Editing a helical minibinder against a Bacillus ESAT-6-like protein

A lone tryptophan, set in a loop between helices, was the landmark of the binding site on this ESAT-6-like protein from an unclassified Bacillus. The binder was an 80-residue chain with two helices joined by an acidic loop.

Target sequence: MNKLKVDIAQLEKTASKLTQQAKDCEAIYNQLVTLTGSTGSAWEGEDSLAFVAQIKGPLDDLHKMQSTMKEYAEFLQYSSKTYRDAQQDIIAAAKSL

Starting binder: MSKKFKQFNKLLKKLVKLYKDMKDNIKEEMKKRDEDEDEDDDDEEEALDVLSMLDEPIKAIKKFEKYLHKRAKKMEKRKK

Co-folded model of the target and the binder:
């Protein structure tokens, strides 16, 4: 196990950090959507409609990236579990000698 | 400048910081794995893909921040 260069604990820590950061991004995204949806009282008029139309694309791109980051964090967690299972199998095999 | 524009801009700046922190975490993970040159190229390629994908949202947010700034100035001028 000490011959494997993969730091399983660090991999799990990175996956956990990315998971939480993706959740924080989603929370900010929801606040941006809410703020945009409240434009009727604060930025009424034709300019408000043009503003909402122009920010919708960038907001959708941000939302798609949140999904990508969640998938990557899940990939890292799955990889760390796979490495831990292989490590345990090697230990068990050594003990059965 | 409207309170709503200021709030929106503050949230965008927080989001840029979060994406940059995520890039740093991924880069740090890649450096630690780079100790072993025989590691699987698929894992490194996936990390590089995610890093490149994070650059696009950061650029989009910065362009949008500039747009908000210009729009706030236009709205102030229209009130004359």
């Amino acid at each position: 196990m000490n011959k494997l260069k993969v730091d399983i604990a660090q991999l799990e820590k990175t996956a956990s950090k990315l998971t939480q950061q993706a959740k924080d991004c989603e929370a900010i995204y929801n606040q941006l959507v809410t703020l945009t949806g409240s434009t009727g009282s604060a930025w009424e008029g034709e300019d408000s409609l043009a503003f909402v139309a122009q920010i919708k694309g960038p907001l959708d791109d941000l939302h798609k990236m949140q999904s990508t980051m969640k998938e990557y964090a899940e990939f890292l967690q799955y990889s760390s579990k796979t490495y831990r299972d292989a490590q345990q199998d090697i230990i068990a095999a050594a003990k059965s000698l | 400048m409207s309170k709503k524009f200021k709030q929106f801009n503050k949230l965008l700046k927080k989001l840029v910081k979060l994406y940059k922190d995520m890039k740093d975490n991924i880069k740090e993970e890649m450096k630690k794995r780079d100790e072993d040159e025989d590691e699987d190229d698929d894992d490194e390629e996936e990390a590089l893909d995610v890093l490149s994908m994070l650059d696009e949202p950061i650029k989009a947010i910065k362009k949008f921040e500039k747009y908000l700034h210009k729009r706030a100035k236009k709205m102030e001028k229209r009130k004359k």

Nothing was measured in a laboratory: every structure and outcome was computed. Each design was made from the best one so far, called the working design, and compared with it. All edits were to the binder.

1. Here Asp43→Tyr/Leu68→Ile was predicted to keep binding steady. In helix 2, the new tyrosine met target Ser79 where the aspartate had met Phe75. Ile68 only grazed target Phe51, against which leucine had packed. The exchange brought no evident benefit, and neither edit was kept.

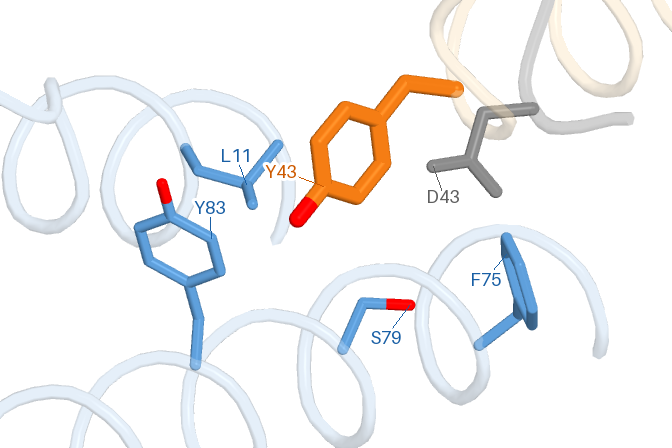
Asp43→Tyr near target Phe75 and Ser79, with the old side chain gray, the new one orange and target residues blue. Dashes in these pictures mark polar contacts in a single prediction; the text counts only contacts that most of the models share.

2. With Leu11→Lys/Leu15→Arg/Asp36→Glu/Met53→Trp present, the binder's predicted hold loosened greatly, and no reliable pose emerged. In helix 1, Leu11 had packed against target Ile28, Gln31 and Leu32, and Leu15 against target Cys25, Ile28 and Leu62. Burying positive charges on this largely nonpolar surface was probably costly, although the other edits could have contributed.

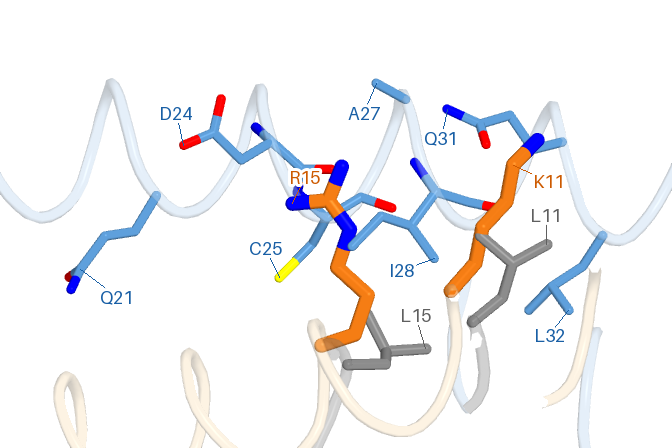
Leu11→Lys and Leu15→Arg, laid onto the earlier pose, near target Cys25, Ile28 and Leu32.

3. Computed binding after Leu11→Met/Leu15→Asn was far worse than that of the working design. The pose was again uncertain, this time with no added charge. Methionine remains hydrophobic, so the likelier cause was the short, polar asparagine facing target Ile28 and Leu62.

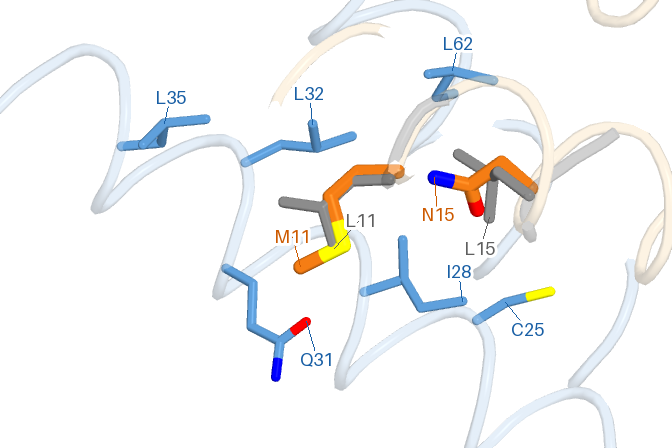
Leu11→Met and Leu15→Asn near target Ile28, Leu32 and Leu62.

4. As a result of Phe5→Tyr/Tyr19→Lys, predicted affinity was neither gained nor lost. Phe5 had packed against target Trp43 and Phe51, and Tyr19 against target Cys25, Leu62 and Met65. Neither replacement made a lasting contact. The pose shifted, however, and a new hydrogen bond from binder Asn25 to the backbone of target Thr14 may have helped compensate. The edits were not retained.

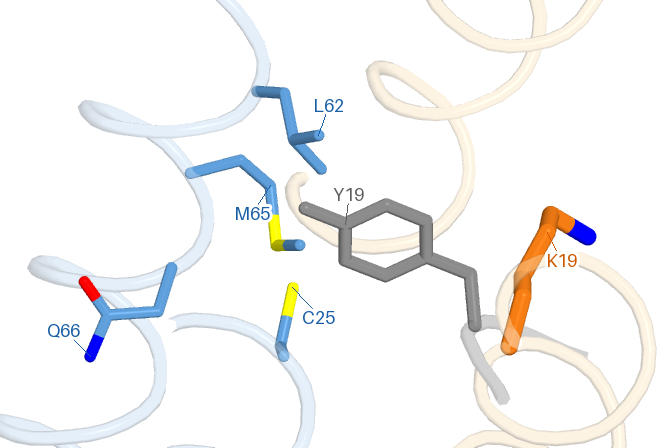
Tyr19→Lys near target Cys25, Leu62 and Met65.

5. According to the prediction, Asp21→Glu/Ile26→Trp made the binder worse at holding the target. Asp21 had only brushed target Gln21, whereas Ile26 had nestled against target Leu18, Met69 and Tyr72. Tryptophan may have been too large for that space, but the model could not place the binder with confidence.

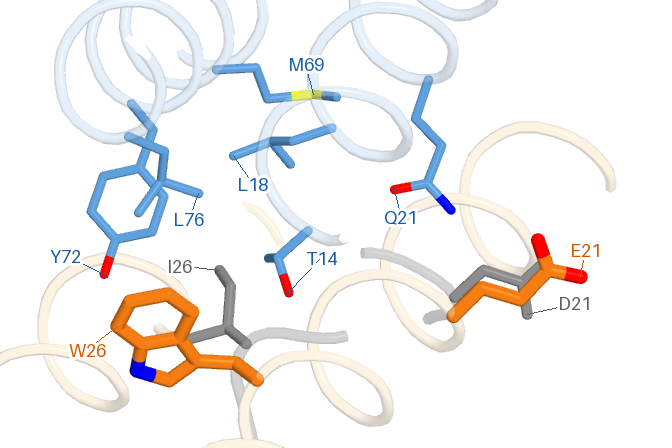
Ile26→Trp and Asp21→Glu near target Leu18, Gln21, Met69 and Tyr72.

6. Here Asp43→Phe/Leu68→Tyr raised predicted binding. Phe43 reached target Leu76 as well as Phe75, nonpolar neighbors that plausibly suited it better than they had the charged aspartate or the hydroxyl-bearing tyrosine. Tyr68 preserved the packing against target Phe51 and added a hydrogen bond to the backbone of target Asp47. Either edit could have helped, and both entered the working design.

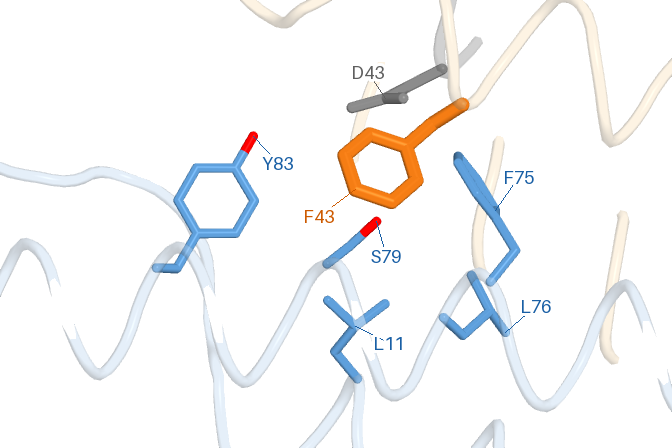
Asp43→Phe near target Phe75 and Leu76.

7. With Lys4→Phe/Leu18→Phe/Arg33→Glu/Ala47→Trp in place, the modelled hold weakened sharply, leaving no trustworthy pose. Lys4 had rested on target Trp43, Leu18 on target Asp24 and Cys25, and Ala47 on target Tyr72, while Arg33 was peripheral. Crowding by the new rings, particularly where a small alanine had sat, was one possible explanation.

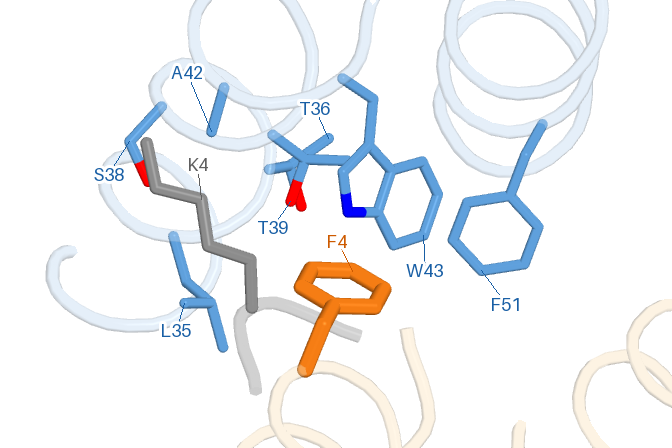
Lys4→Phe near target Ala42 and Trp43.

8. Predicted binding after Phe8→Ser/Asn25→Tyr fell far below that of the working design, and the pose could not be trusted. Phe8 had filled a hydrophobic pocket lined by target Leu32, Leu35, Trp43, Phe51 and Ile55, which serine would leave mostly empty. Asn25 had hydrogen-bonded to target Gln21, so its replacement may have added to the loss.

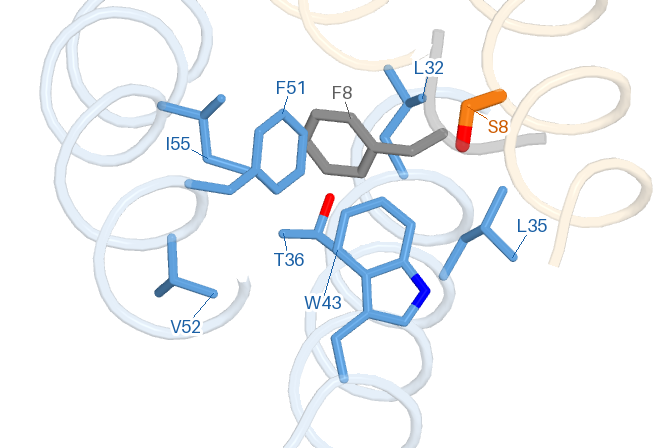
Phe8→Ser near target Leu32, Leu35, Trp43, Phe51 and Ile55.

9. As a result of Glu28→Leu/Asp38→Ala/Pro57→Ala/Tyr67→Trp, computed affinity rose. Trp67 packed against target Ala50, Phe51 and Gln54, where the tyrosine had by then no steady partner. Ala57 met target Met65 in place of Asp61 and Leu62, and removing proline may have stabilized helix 2. Position 28 stayed clear of the target, and the loop edit at 38 gave up a salt bridge to target Lys5. All four were carried forward, their separate effects unknown.

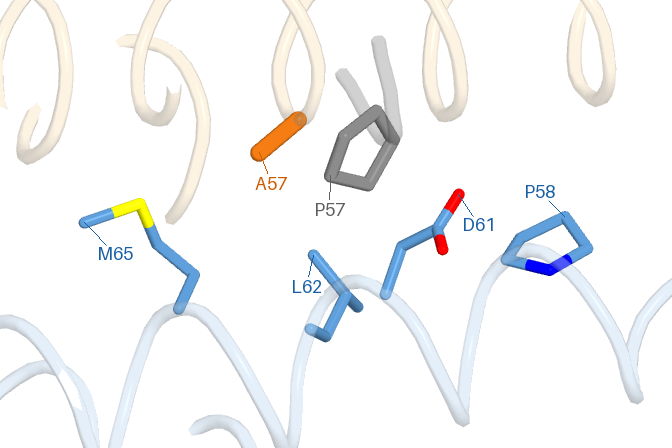
Pro57→Ala near target Asp61, Leu62 and Met65.

10. In the prediction, Glu37→Asp/Ile61→Ala made the binder much worse at holding the target. Loop position 37 made no steady contact in either form. Ile61 had packed against target Leu62, which alanine scarcely reached, and binder Phe64 lost its contact with target Phe51. A gap in the hydrophobic packing of helix 2 was the likelier cause.

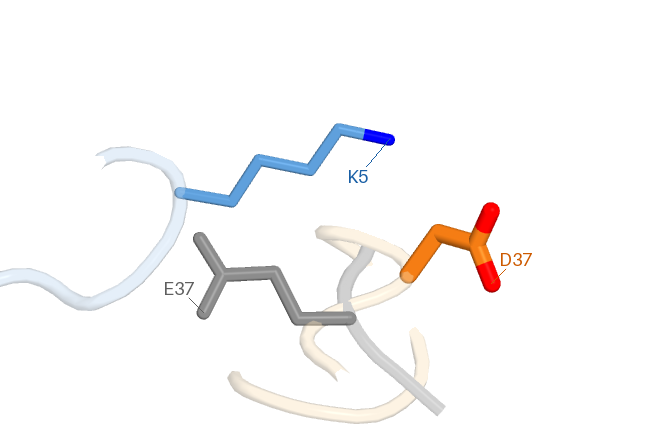
Glu37→Asp near target Lys5, with the old binder laid onto the new pose.

11. Here Glu56→Lys/Ala60→Ser improved predicted binding. Both helix 2 positions lay near target Asp61. Ser60 formed a hydrogen bond to it that the alanine side chain could not offer. Lys56 only skimmed the same residue, but replacing a negative charge with a positive one may have been favorable beside a carboxylate. Both joined the working design.

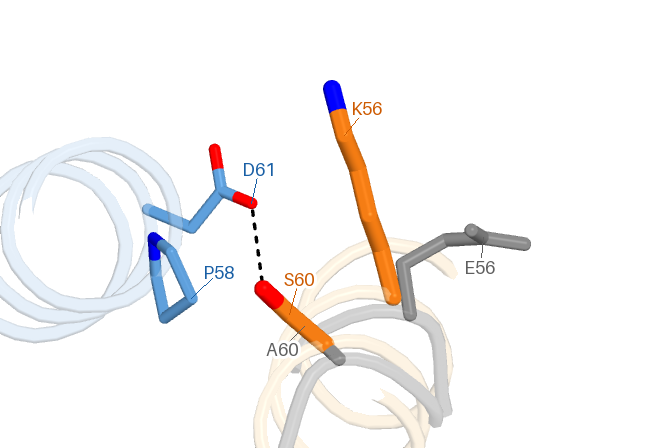
Glu56→Lys and Ala60→Ser near target Pro58 and Asp61.

12. With Lys14→Glu/Phe43→Leu present, the predicted hold tightened. Phe43 had come to rest on target Leu76, whereas Leu43 packed against target Leu11 and Phe75, suggesting a better fit for the smaller nonpolar side chain. Glu14 largely withdrew from target Ile28, and binder Asn25 gained a hydrogen bond to the backbone of target Thr14. The pair was kept, though neither edit could be credited alone.

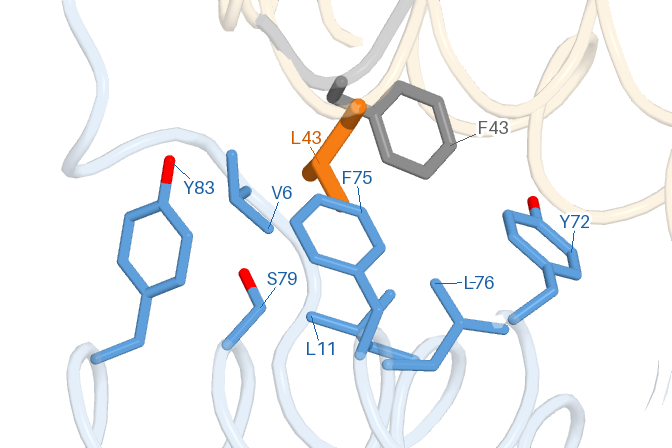
Phe43→Leu near target Leu11, Phe75 and Leu76.

13. Modelled binding after Glu14→Met/Leu18→Phe/Asp40→Arg/Tyr68→Leu was worse than that of the working design. Met14 and Phe18 both reached target Ile28, and Leu68 restored a contact with target Phe51 that Tyr68 had since lost. However, Arg40 in the loop lacked the aspartate's hydrogen bond to target Tyr83, and binder Asn25 lost its bond to target Thr14. These losses may have outweighed the added packing.

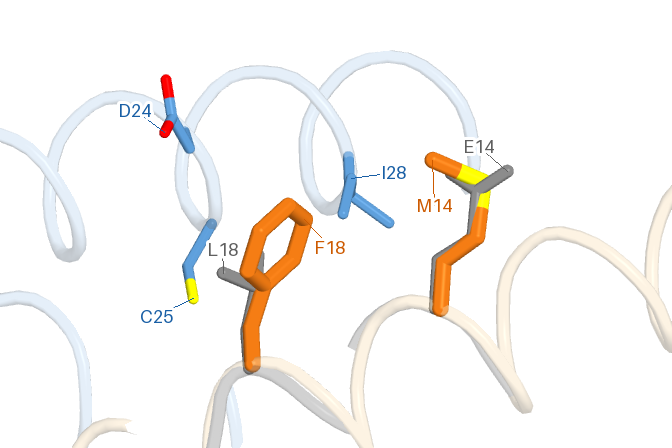
Leu18→Phe and Glu14→Met near target Asp24, Cys25 and Ile28.

14. As a result of Asp21→Glu/Arg33→Met, predicted affinity barely moved. Glu21 brushed target Gln21 just as aspartate had, and Met33 only grazed target Val6. Neither edit was adopted. The tolerance of Glu21, although in a later background, pointed toward Trp26 as the problem in design 5.

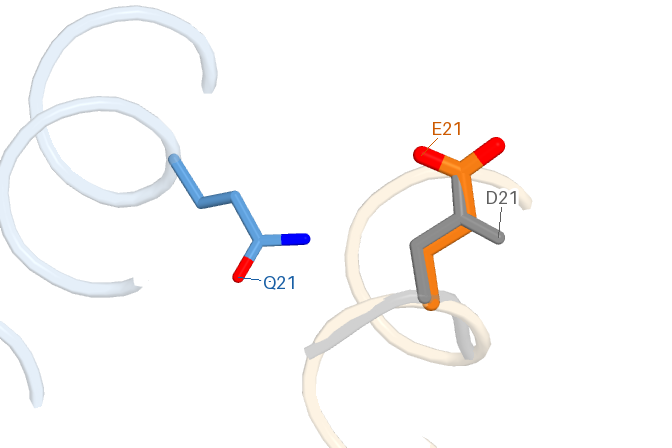
Asp21→Glu beside target Gln21.

15. According to the prediction, Leu15→Phe/Glu29→Ala left the binder far less able to hold the target. Phe15 exchanged target Cys25 for Met65, while its binder neighbors lost packing, Leu11 with target Ile28 and Tyr19 with target Cys25 and Leu62. The ring may have wedged the helices apart. Ala29 also retained target Thr14 but lost Gln10 and Leu11, so the cause could have been shared.

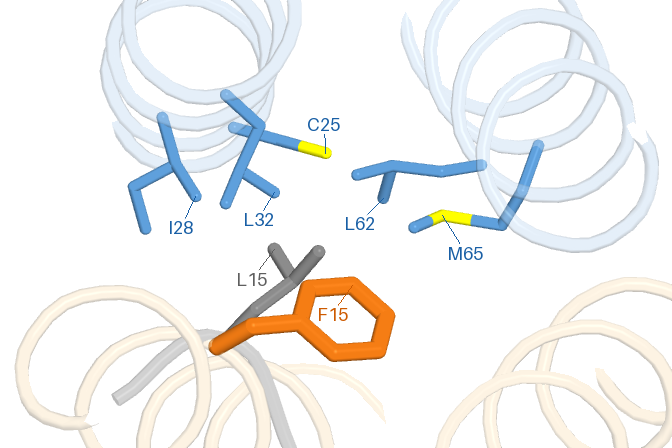
Leu15→Phe near target Cys25, Ile28, Leu62 and Met65.

16. Here Met53→Glu/Ala72→Val left predicted binding about level. Glu53 still packed against target Met65 but no longer against Thr68, and position 72 had no steady contact before or after. Position 53 probably lay near enough to the rim to accept a charge. The working design was unchanged.

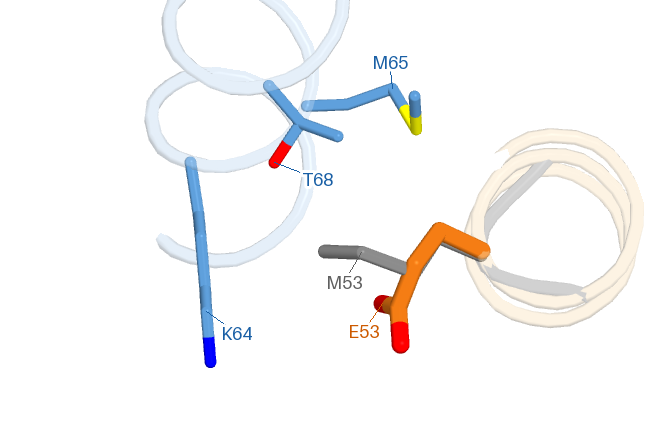
Met53→Glu near target Lys64, Met65 and Thr68.

17. With Asn25→Asp/Arg71→Glu present, the binder's computed hold stayed much the same. Asp25 kept the hydrogen bond to target Gln21, lost the one to target Thr14 and formed a salt bridge with target Lys17. Glu71 gave up the arginine's salt bridge to target Asp47. Gains and losses may have cancelled, and the edits were set aside.

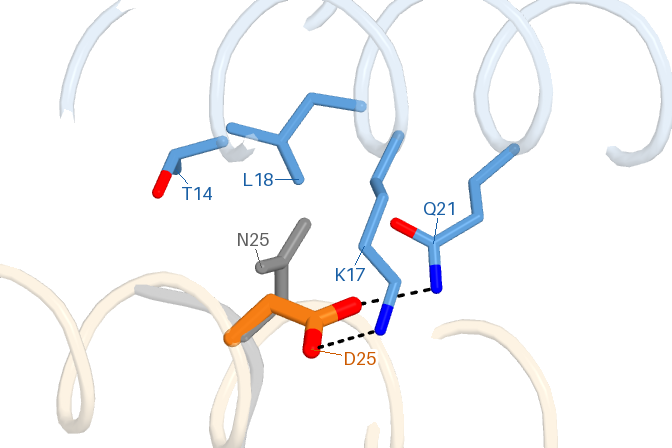
Asn25→Asp near target Thr14, Lys17 and Gln21.

18. Predicted binding after Ile61→Leu/Arg71→Lys was on par with that of the working design. Leucine, unlike alanine, maintained the packing against target Leu62, suggesting that bulk mattered more than branching. Lys71 made no salt bridge to target Asp47, again without a clear penalty. Neither edit was carried forward.

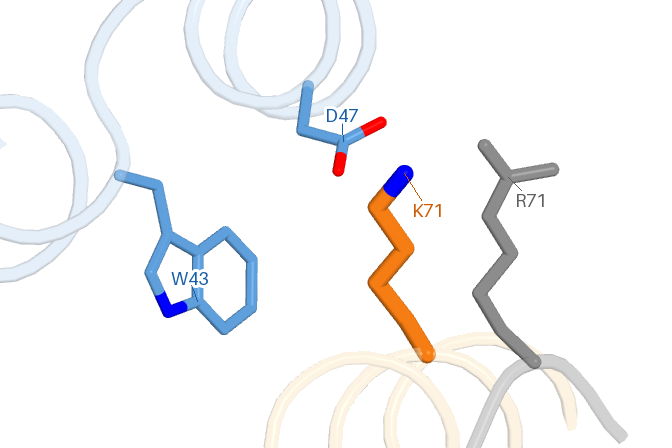
Arg71→Lys near target Trp43 and Asp47, with the old binder laid onto the new pose.

Design 12, which combined the gains of designs 6, 9 and 11 with its own, was the best overall. Its interface was modelled with confidence, and it was predicted to bind far better than the starting binder.

Final binder: MSKKFKQFNKLLKELVKLYKDMKDNIKLEMKKRDEDEAEDDDLEEEALDVLSMLDKAIKSIKKFEKWYHKRAKKMEKRKK

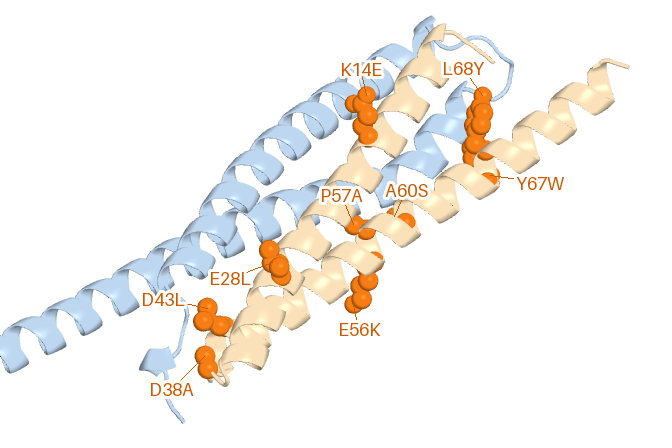
The final complex, with the target pale blue, the binder pale orange and side chains that differ from the start as orange spheres.

The predictions favored a continuous hydrophobic seam with closely matched side chains, although all the evidence came from combined edits. In helix 1, this meant a large aromatic at binder position 8 beside target Leu32 and Phe51, leucines at 11 and 15 along target Ile28, and isoleucine at 26 against target Leu18 and Tyr72. In helix 2, it meant leucine at 43 beside target Phe75, isoleucine or leucine at 61 against target Leu62, and tryptophan at 67 against target Phe51.

Around that seam, the predictions favored serine at binder position 60 and lysine at 56 near target Asp61, alanine in place of proline at 57, and asparagine or aspartate at 25 to bond with target Gln21. Binder positions 21, 53 and 71 appeared more forgiving. The changes to avoid were charged or polar residues at 15, small ones at 8 or 61, and large rings at 15 or 26.